Reading the interface between a nanobody and dsat_0974

The starting design is a 126-residue nanobody that lies against the putative bacterial regulatory protein dsat_0974, using its CDR2 and CDR3 loops. All structures and outcomes here come from computation, and none from experiment.

Target sequence: MSKQGLLNVGFGNYVISSRVVAIVTPTSSPMKRLREDAKADGRLIDATQGRKTRSIVITDSGHVVLSAIQAETISQRFGLDGEETA

Starting nanobody: EVQLVESGGGLVQPGGSLRLSCAASGRFSSLNVMAWYRQAPGKGRELVAGIIIGVLINYADSVKGRFTISRDNAKNTLYLQMNSLRPEDTAVYYCAADERAIYIDPYDLLEAMDYWGQGTLVTVSS

The two are predicted to dock like this:
């Protein structure tokens, strides 16, 4: 049986892979609005430690996780880690 | 009022494993943050690992790859699986919890926990 997979979002923070809905880049106006709305609603988790946001991870609970890891890197790791035991 | 009771501590040889448990009881709507801290003799308390809102996990650098935090939400029980134990892991391990649901910076939240257990001693020595 598979075990709970973890998606590394940087600085010792991990998102439980089964809770991930989407991994997106932060560069568009809709994504800026998504961040702003999540912050206003208390659904924003900033895992960047003040570095530039390179990716956004959206969870099935509606939380928005900011990461300094590039979205392509996180997406590749998510595809590999979502089905494997660690 | 939340009561946290830790168990599973003990004496173990280097390279060994232990599993800590923390049972939460009392009156609360939801424990959105649960974490393990430890305090070695003569040192300050430090974060070991935390689970935030059931979707985000944080590990201290010193335990990455060796310790695994998990939670049974139905039982409100927090676990810490500790593998490849070293003498430096010797400490009193504390369970901590918080009811807050709003997280902007996980480090800020993990440092200001409202509820604490009494601790369970882990000793790693030959």
């Amino acid at each position: 049986m598979s075990k709970q997979g973890l998606l590394n979002v940087g600085f010792g923070n991990y998102v439980i892979s089964s809770r991930v809905v989407a991994i997106v880049t932060p560069t568009s106006s809709p994504m800026k609005r998504l961040r702003e709305d999540a912050k206003a609603d208390g659904r924003l988790i900033d895992a960047t430690q003040g570095r530039k946001t390179r990716s956004i991870v959206i969870t099935d609970s509606g939380h928005v996780v900011l990461s300094a890891i590039q979205a392509e890197t996180i997406s590749q790791r998510f595809g590999l880690d979502g089905e494997e035991t660690a | 009022e939340v009561q946290l009771v830790e168990s599973g501590g003990g004496l173990v040889q280097p390279g060994g494993s232990l599993r800590l448990s923390c049972a939460a009881s009392g009156r609360f709507s939801s424990l959105n943050v649960m974490a393990w801290y430890r305090q070695a003799p003569g040192k300050g308390r430090e974060l070991v690992a935390g689970i935030i809102i059931g979707v985000l996990i944080n590990y201290a650098d010193s335990v990455k790859g060796r310790f695994t935090i998990s939670r049974d939400n139905a039982k409100n029980t927090l676990y810490l699986q500790m593998n490849s134990l070293r003498p430096e892991d010797t400490a009193v391990y504390y369970c901590a919890a918080d009811e807050r649901a709003i997280y902007i910076d996980p480090y800020d939240l993990l440092e200001a926990m409202d509820y604490w257990g009494q601790g369970t001693l882990v000793t790693v020595s030959s």

Numbering is sequential along each chain, with no antibody scheme. CDR2 runs alongside a target strand, with binder V55, I57 and Y59 making backbone hydrogen bonds to target I16, Y14 and G12. In CDR3, binder I104 pairs with the backbone of target D46, while binder I102, P106 and Y107 rest against target G42, I45 and Q49. Each design is made from, and compared with, the best so far, called the parent.

L56→W/P106→T gives a poorer predicted binder. In the parent, L56 lies against target N13 and P106 against target I45. The mutant cannot be placed reliably on the target, so the cause could be tryptophan's bulk, the loss of proline's rigid ring, or both.

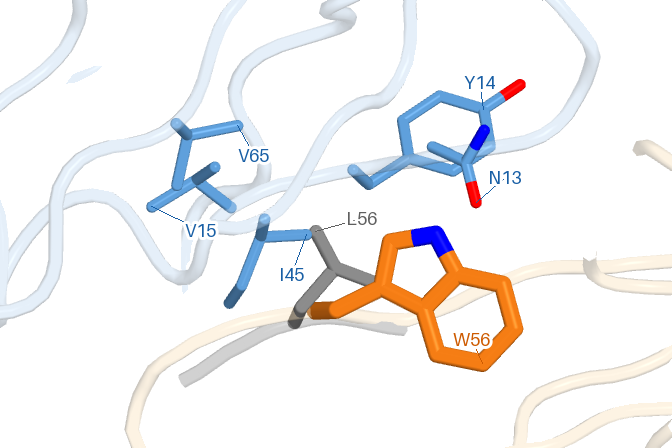
L56→W is overlaid on the parent's pose, with the old side chain gray, the new one orange and target residues, including N13, I45 and V65, blue. Throughout, dashed lines are the polar contacts of just the one model drawn; the text counts only contacts that most of the models share.

With N58→M, predicted affinity falls. The parent's asparagine hydrogen-bonds to target N13 and the backbone of target G12. No dependable pose emerges, plausibly because methionine lacks the amide that suits these polar partners.

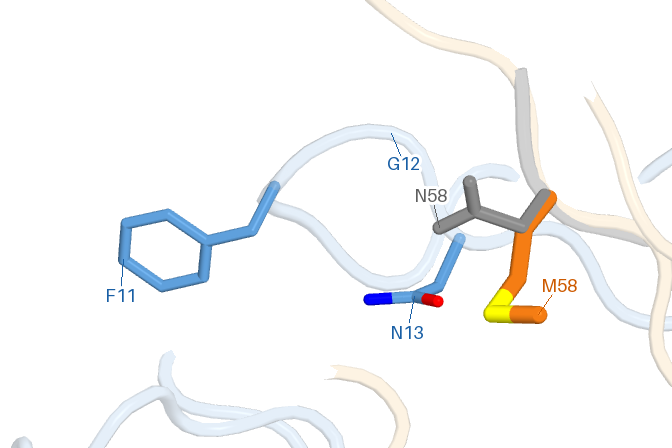
N58→M beside target F11, G12 and N13.

V55→W/I104→H underperforms in silico. Both original residues pair with the target's backbone, and V55 also touches target R19 and T59. Side chains branched near the backbone, like valine and isoleucine, favor extended strands, so replacing them may disturb the pairing, though the mutant's placement is too uncertain to tell.

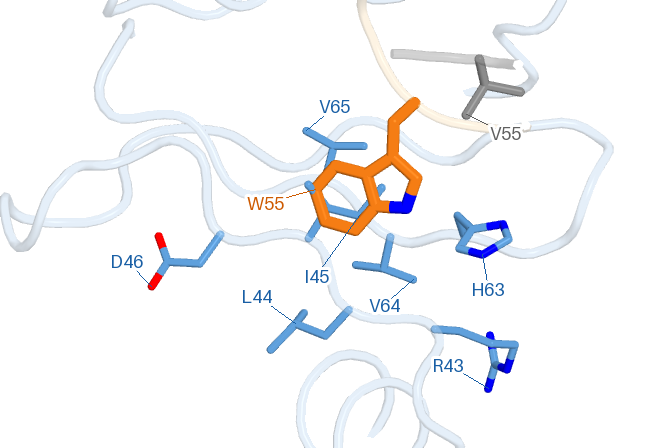
V55→W on the parent's pose, with target I45, H63 and V65.

V55→T/Y103→L is expected to hurt. Threonine keeps valine's shape but brings a hydroxyl to the contact with target R19 and T59, while leucine replaces a tyrosine that only grazes target G42, L44 and I45. Without a trustworthy pose, neither change can be singled out.

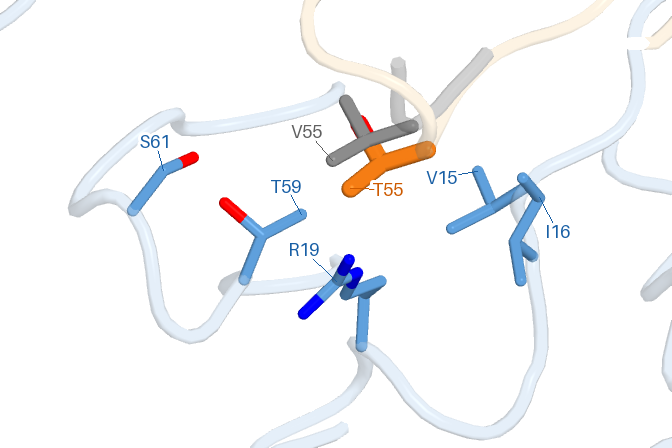
V55→T near target I16, R19 and T59.

I57→R lowers predicted affinity. Isoleucine lies against target I16, a natural hydrophobic match. A long, charged arginine probably suits that surface less well, although its own contacts are unresolved.

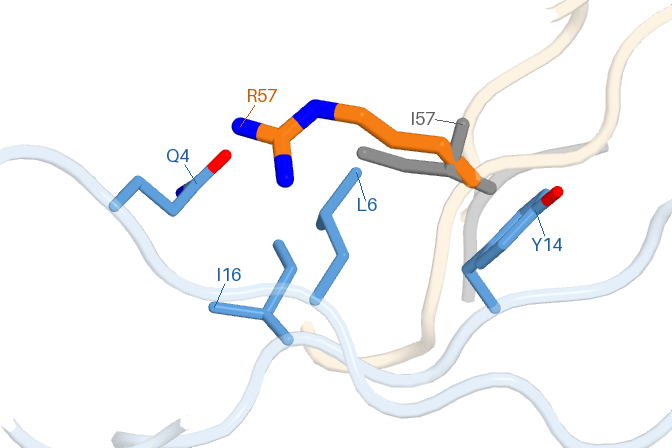
I57→R on the parent's pose, with target L6, Y14 and I16.

The I53→L/L56→F design is a poorer predicted binder. The original side chains meet target H63 and N13, respectively. Both replacements are still hydrophobic, yet no convincing pose results, so keeping the chemical class is no guarantee of keeping the interface.

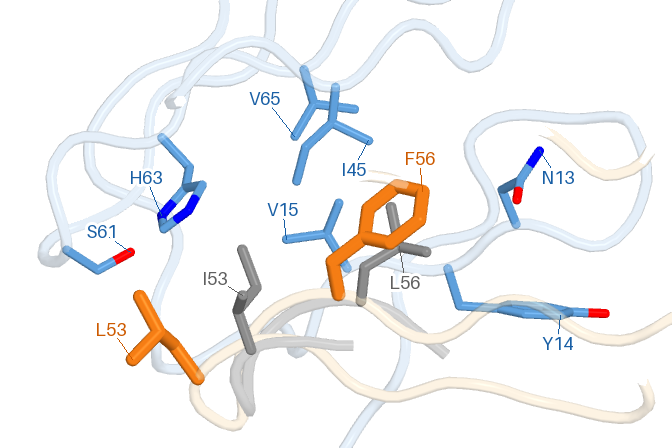
I53→L and L56→F among target N13, H63 and V65.

Predicted affinity falls with L56→I/N58→D. Isoleucine shifts a branch point beside target N13, and aspartate removes the side-chain hydrogen donor facing target G12 and N13. That donor may matter, but the mutations come together and the new pose is uncertain.

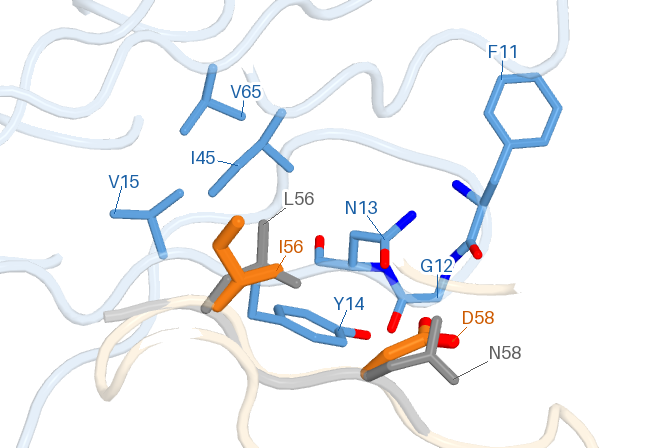
L56→I and N58→D on the parent's pose, with target G12, N13 and V65.

P106→L/Y107→L underperforms the parent in silico. The proline touches target I45, and the tyrosine hydrogen-bonds to target Q49 and the backbone of target F11. A leucine side chain cannot form such bonds, but with no reliable pose the cause stays open.

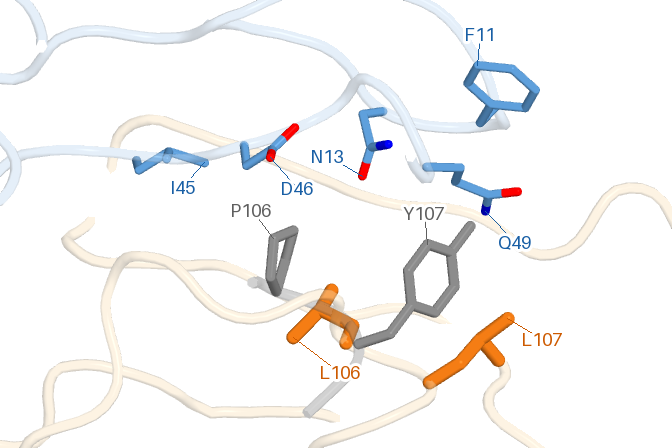
P106→L and Y107→L near target F11, I45 and Q49.

Together, N58→R/Y107→W are expected to hurt. Larger side chains replace the hydrogen-bonding partners of target G12 and N13 and of target F11 and Q49. Their polar groups may fall in unsuitable places, though the complex is too poorly defined to show this.

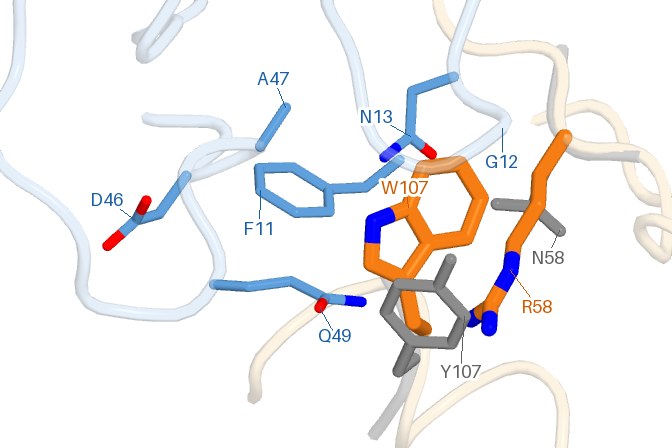
N58→R and Y107→W on the parent's pose, with target F11, G12, N13 and Q49.

I53→Y/Y59→S makes a poorer predicted binder. It adds a ring beside target H63 and removes the one lying against target Y14. Losing that aromatic contact is a plausible cause, but the mutant has no settled pose to check.

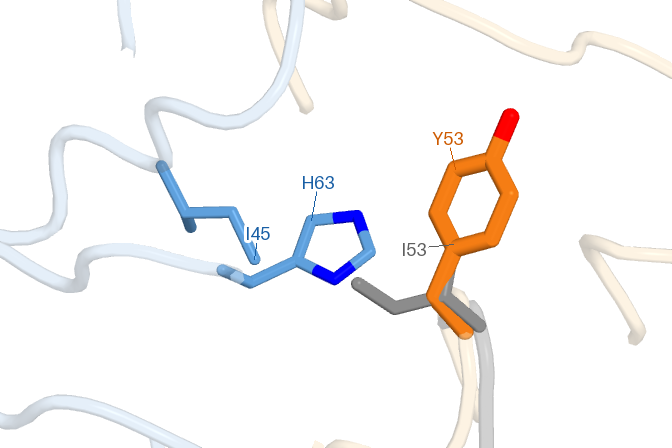
I53→Y on the parent's pose, with target I45 and H63.

With I102→R, predicted affinity rises, and this design becomes the parent. Isoleucine sits against target G42, whereas arginine only brushes it, and binder V55 loses contact with target T59. These contacts do not explain the gain.

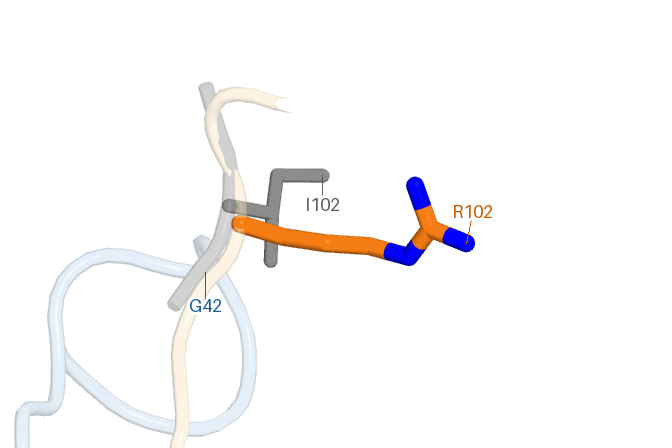
I102→R next to target G42.

I53→S/L56→F leaves predicted affinity about level, so the parent stays. Serine turns the contact with target H63 into a hydrogen bond. Leucine touches target N13 and Y14, while phenylalanine reaches target N13, I45, A47 and V65, and binder V55 picks up target T59 and H63. A wider set of contacts need not mean a better design.

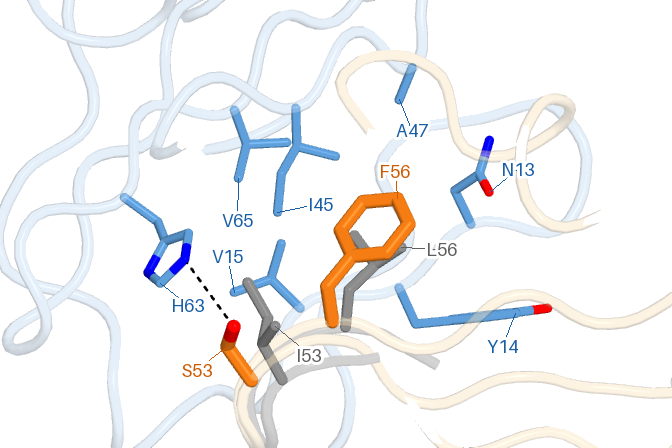
I53→S and L56→F with target N13, I45, A47, H63 and V65.

I57→F/R102→Y yields a far poorer predicted binder. A rigid ring replaces the isoleucine against target I16, another displaces the recently added arginine near target G42, and the pose becomes unreliable. Both replacements of I57 so far accompany losses, suggesting a need for its shape, but removing arginine may also contribute.

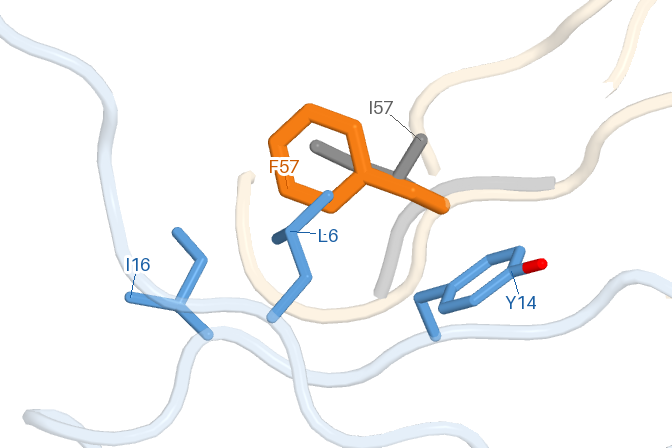
I57→F beside target L6, Y14 and I16.

A101→V/P106→A underperforms in silico. Position 101 loses its faint touch on target G42, and position 106 its contact with target I45. Binder V55, L56 and Y103 gain contacts with target T59, V65 and D46, evidently without compensating. Alanine may be too small to cover target I45.

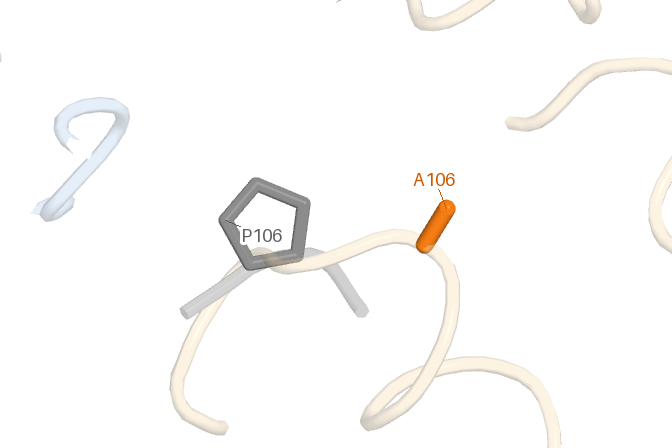
P106→A, with the parent overlaid on the new pose and no target residue near enough to draw.

Y103→K/D105→S is expected to hurt. In this parent, Y103 leans on target I45, but lysine finds no lasting partner. Position 105 skims target D46 before and after. Removing an acid near another acid should be harmless electrostatically, so the lost nonpolar contact seems the likelier cause.

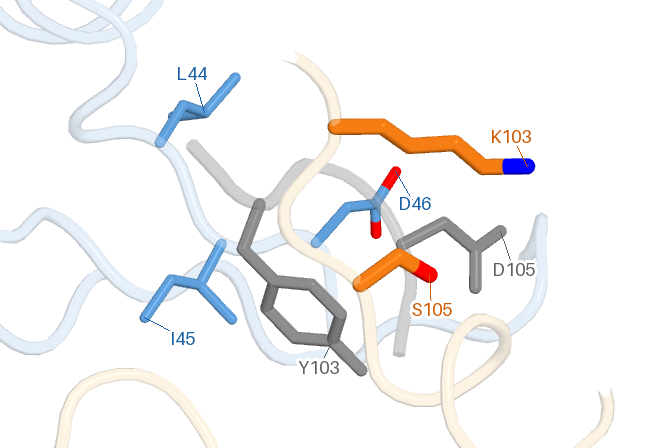
Y103→K and D105→S along target L44, I45 and D46.

I53→Y/Y103→L roughly matches the parent in silico and is not kept. Tyrosine retains target H63 and adds target I45, which leucine at 103 also continues to touch. Binder V55 and L56 gain target T59 and V65. Both mutations appeared earlier in losing pairs, so the partner mutation or the parent apparently matters.

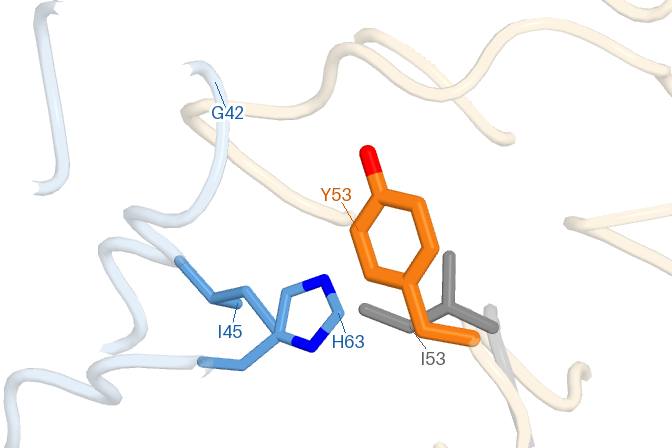
I53→Y with target G42, I45 and H63.

I53→V/P106→L is a better predicted binder, and both mutations carry forward. Valine keeps the contact with target H63. Leucine still meets target I45 and adds a backbone hydrogen bond to target D46, while binder V55 and L56 gain target T59 and V65. Unlike proline, leucine has a backbone NH to donate, which may extend the strand pairing. Its earlier loss alongside Y107→L suggests that any benefit depends on context.

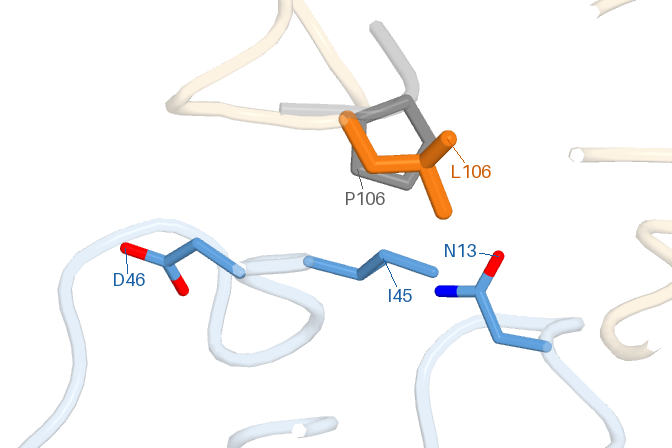
P106→L near target N13, I45 and D46.

Y103→A/Y107→A outperforms the parent in silico and replaces it. Alanine at 103 preserves the contact that tyrosine now makes with target L44. Y107 has no persistent contact in this parent, whereas A107 settles against target Q49. Binder N58 regains its hydrogen bond to the target G12 backbone, and binder L106 comes to rest against target D46. Shedding the rings may let the loop seat more closely.

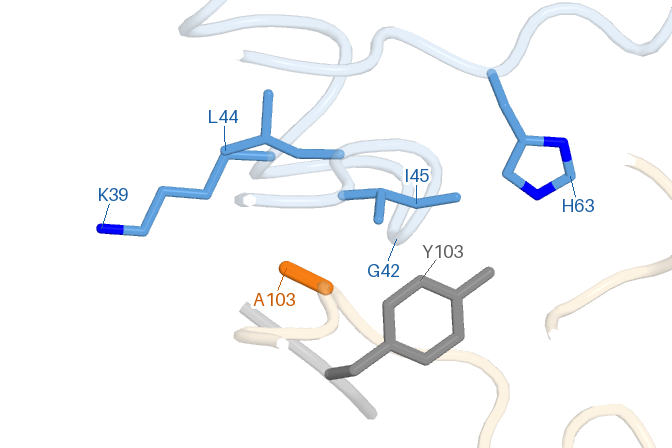
Y103→A with target K39, G42, L44 and I45.

Predicted affinity rises with A101→G/L110→E, and both are kept. A101 lightly touches target G42, but glycine makes no stable contact, and neither does either residue at 110. The contacts offer no explanation, though glycine's flexibility or glutamate's preference for water might benefit the loop.

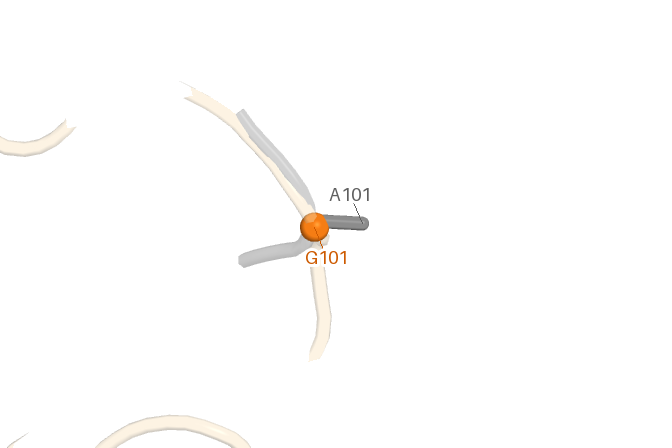
A101→G, with no target residue near enough to draw.

This last design is the best overall and a far better predicted binder than the start, with a confidently modelled interface. It carries I53→V/A101→G/I102→R/Y103→A/P106→L/Y107→A/L110→E.

Final nanobody: EVQLVESGGGLVQPGGSLRLSCAASGRFSSLNVMAWYRQAPGKGRELVAGIIVGVLINYADSVKGRFTISRDNAKNTLYLQMNSLRPEDTAVYYCAADERGRAIDLADLEEAMDYWGQGTLVTVSS

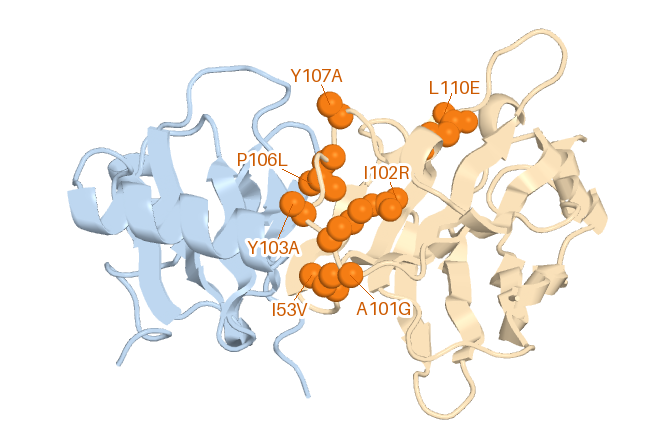
The final complex, with the target pale blue, the binder pale orange and side chains that differ from the start as orange spheres.

For this target, the predictions favor backbone pairing along both G12 to I16 and L44 to D46. In the binder's CDR2, they favor aliphatic V55, L56 and I57, an amide at 58 for target G12 and N13, and a ring at 59 against target Y14, which binder framework residue K64 also contacts in the final model. Binder position 53, facing target H63, appears to accept varied side chains.

In CDR3, they favor I104 and L106 for the backbone pairing, with the leucine also covering target N13, I45 and A47, and small side chains at binder 103 and 107, which finish against target K39 and Q49. Binder R102 and the G101 and E110 pair are favored for reasons the contacts leave unclear. The changes to avoid are charge at binder 57 and loss of the amide at 58 and, less certainly because they come only in pairs, large rings at 55 or 57, serine at 59, lysine at 103, and alanine or threonine at 106.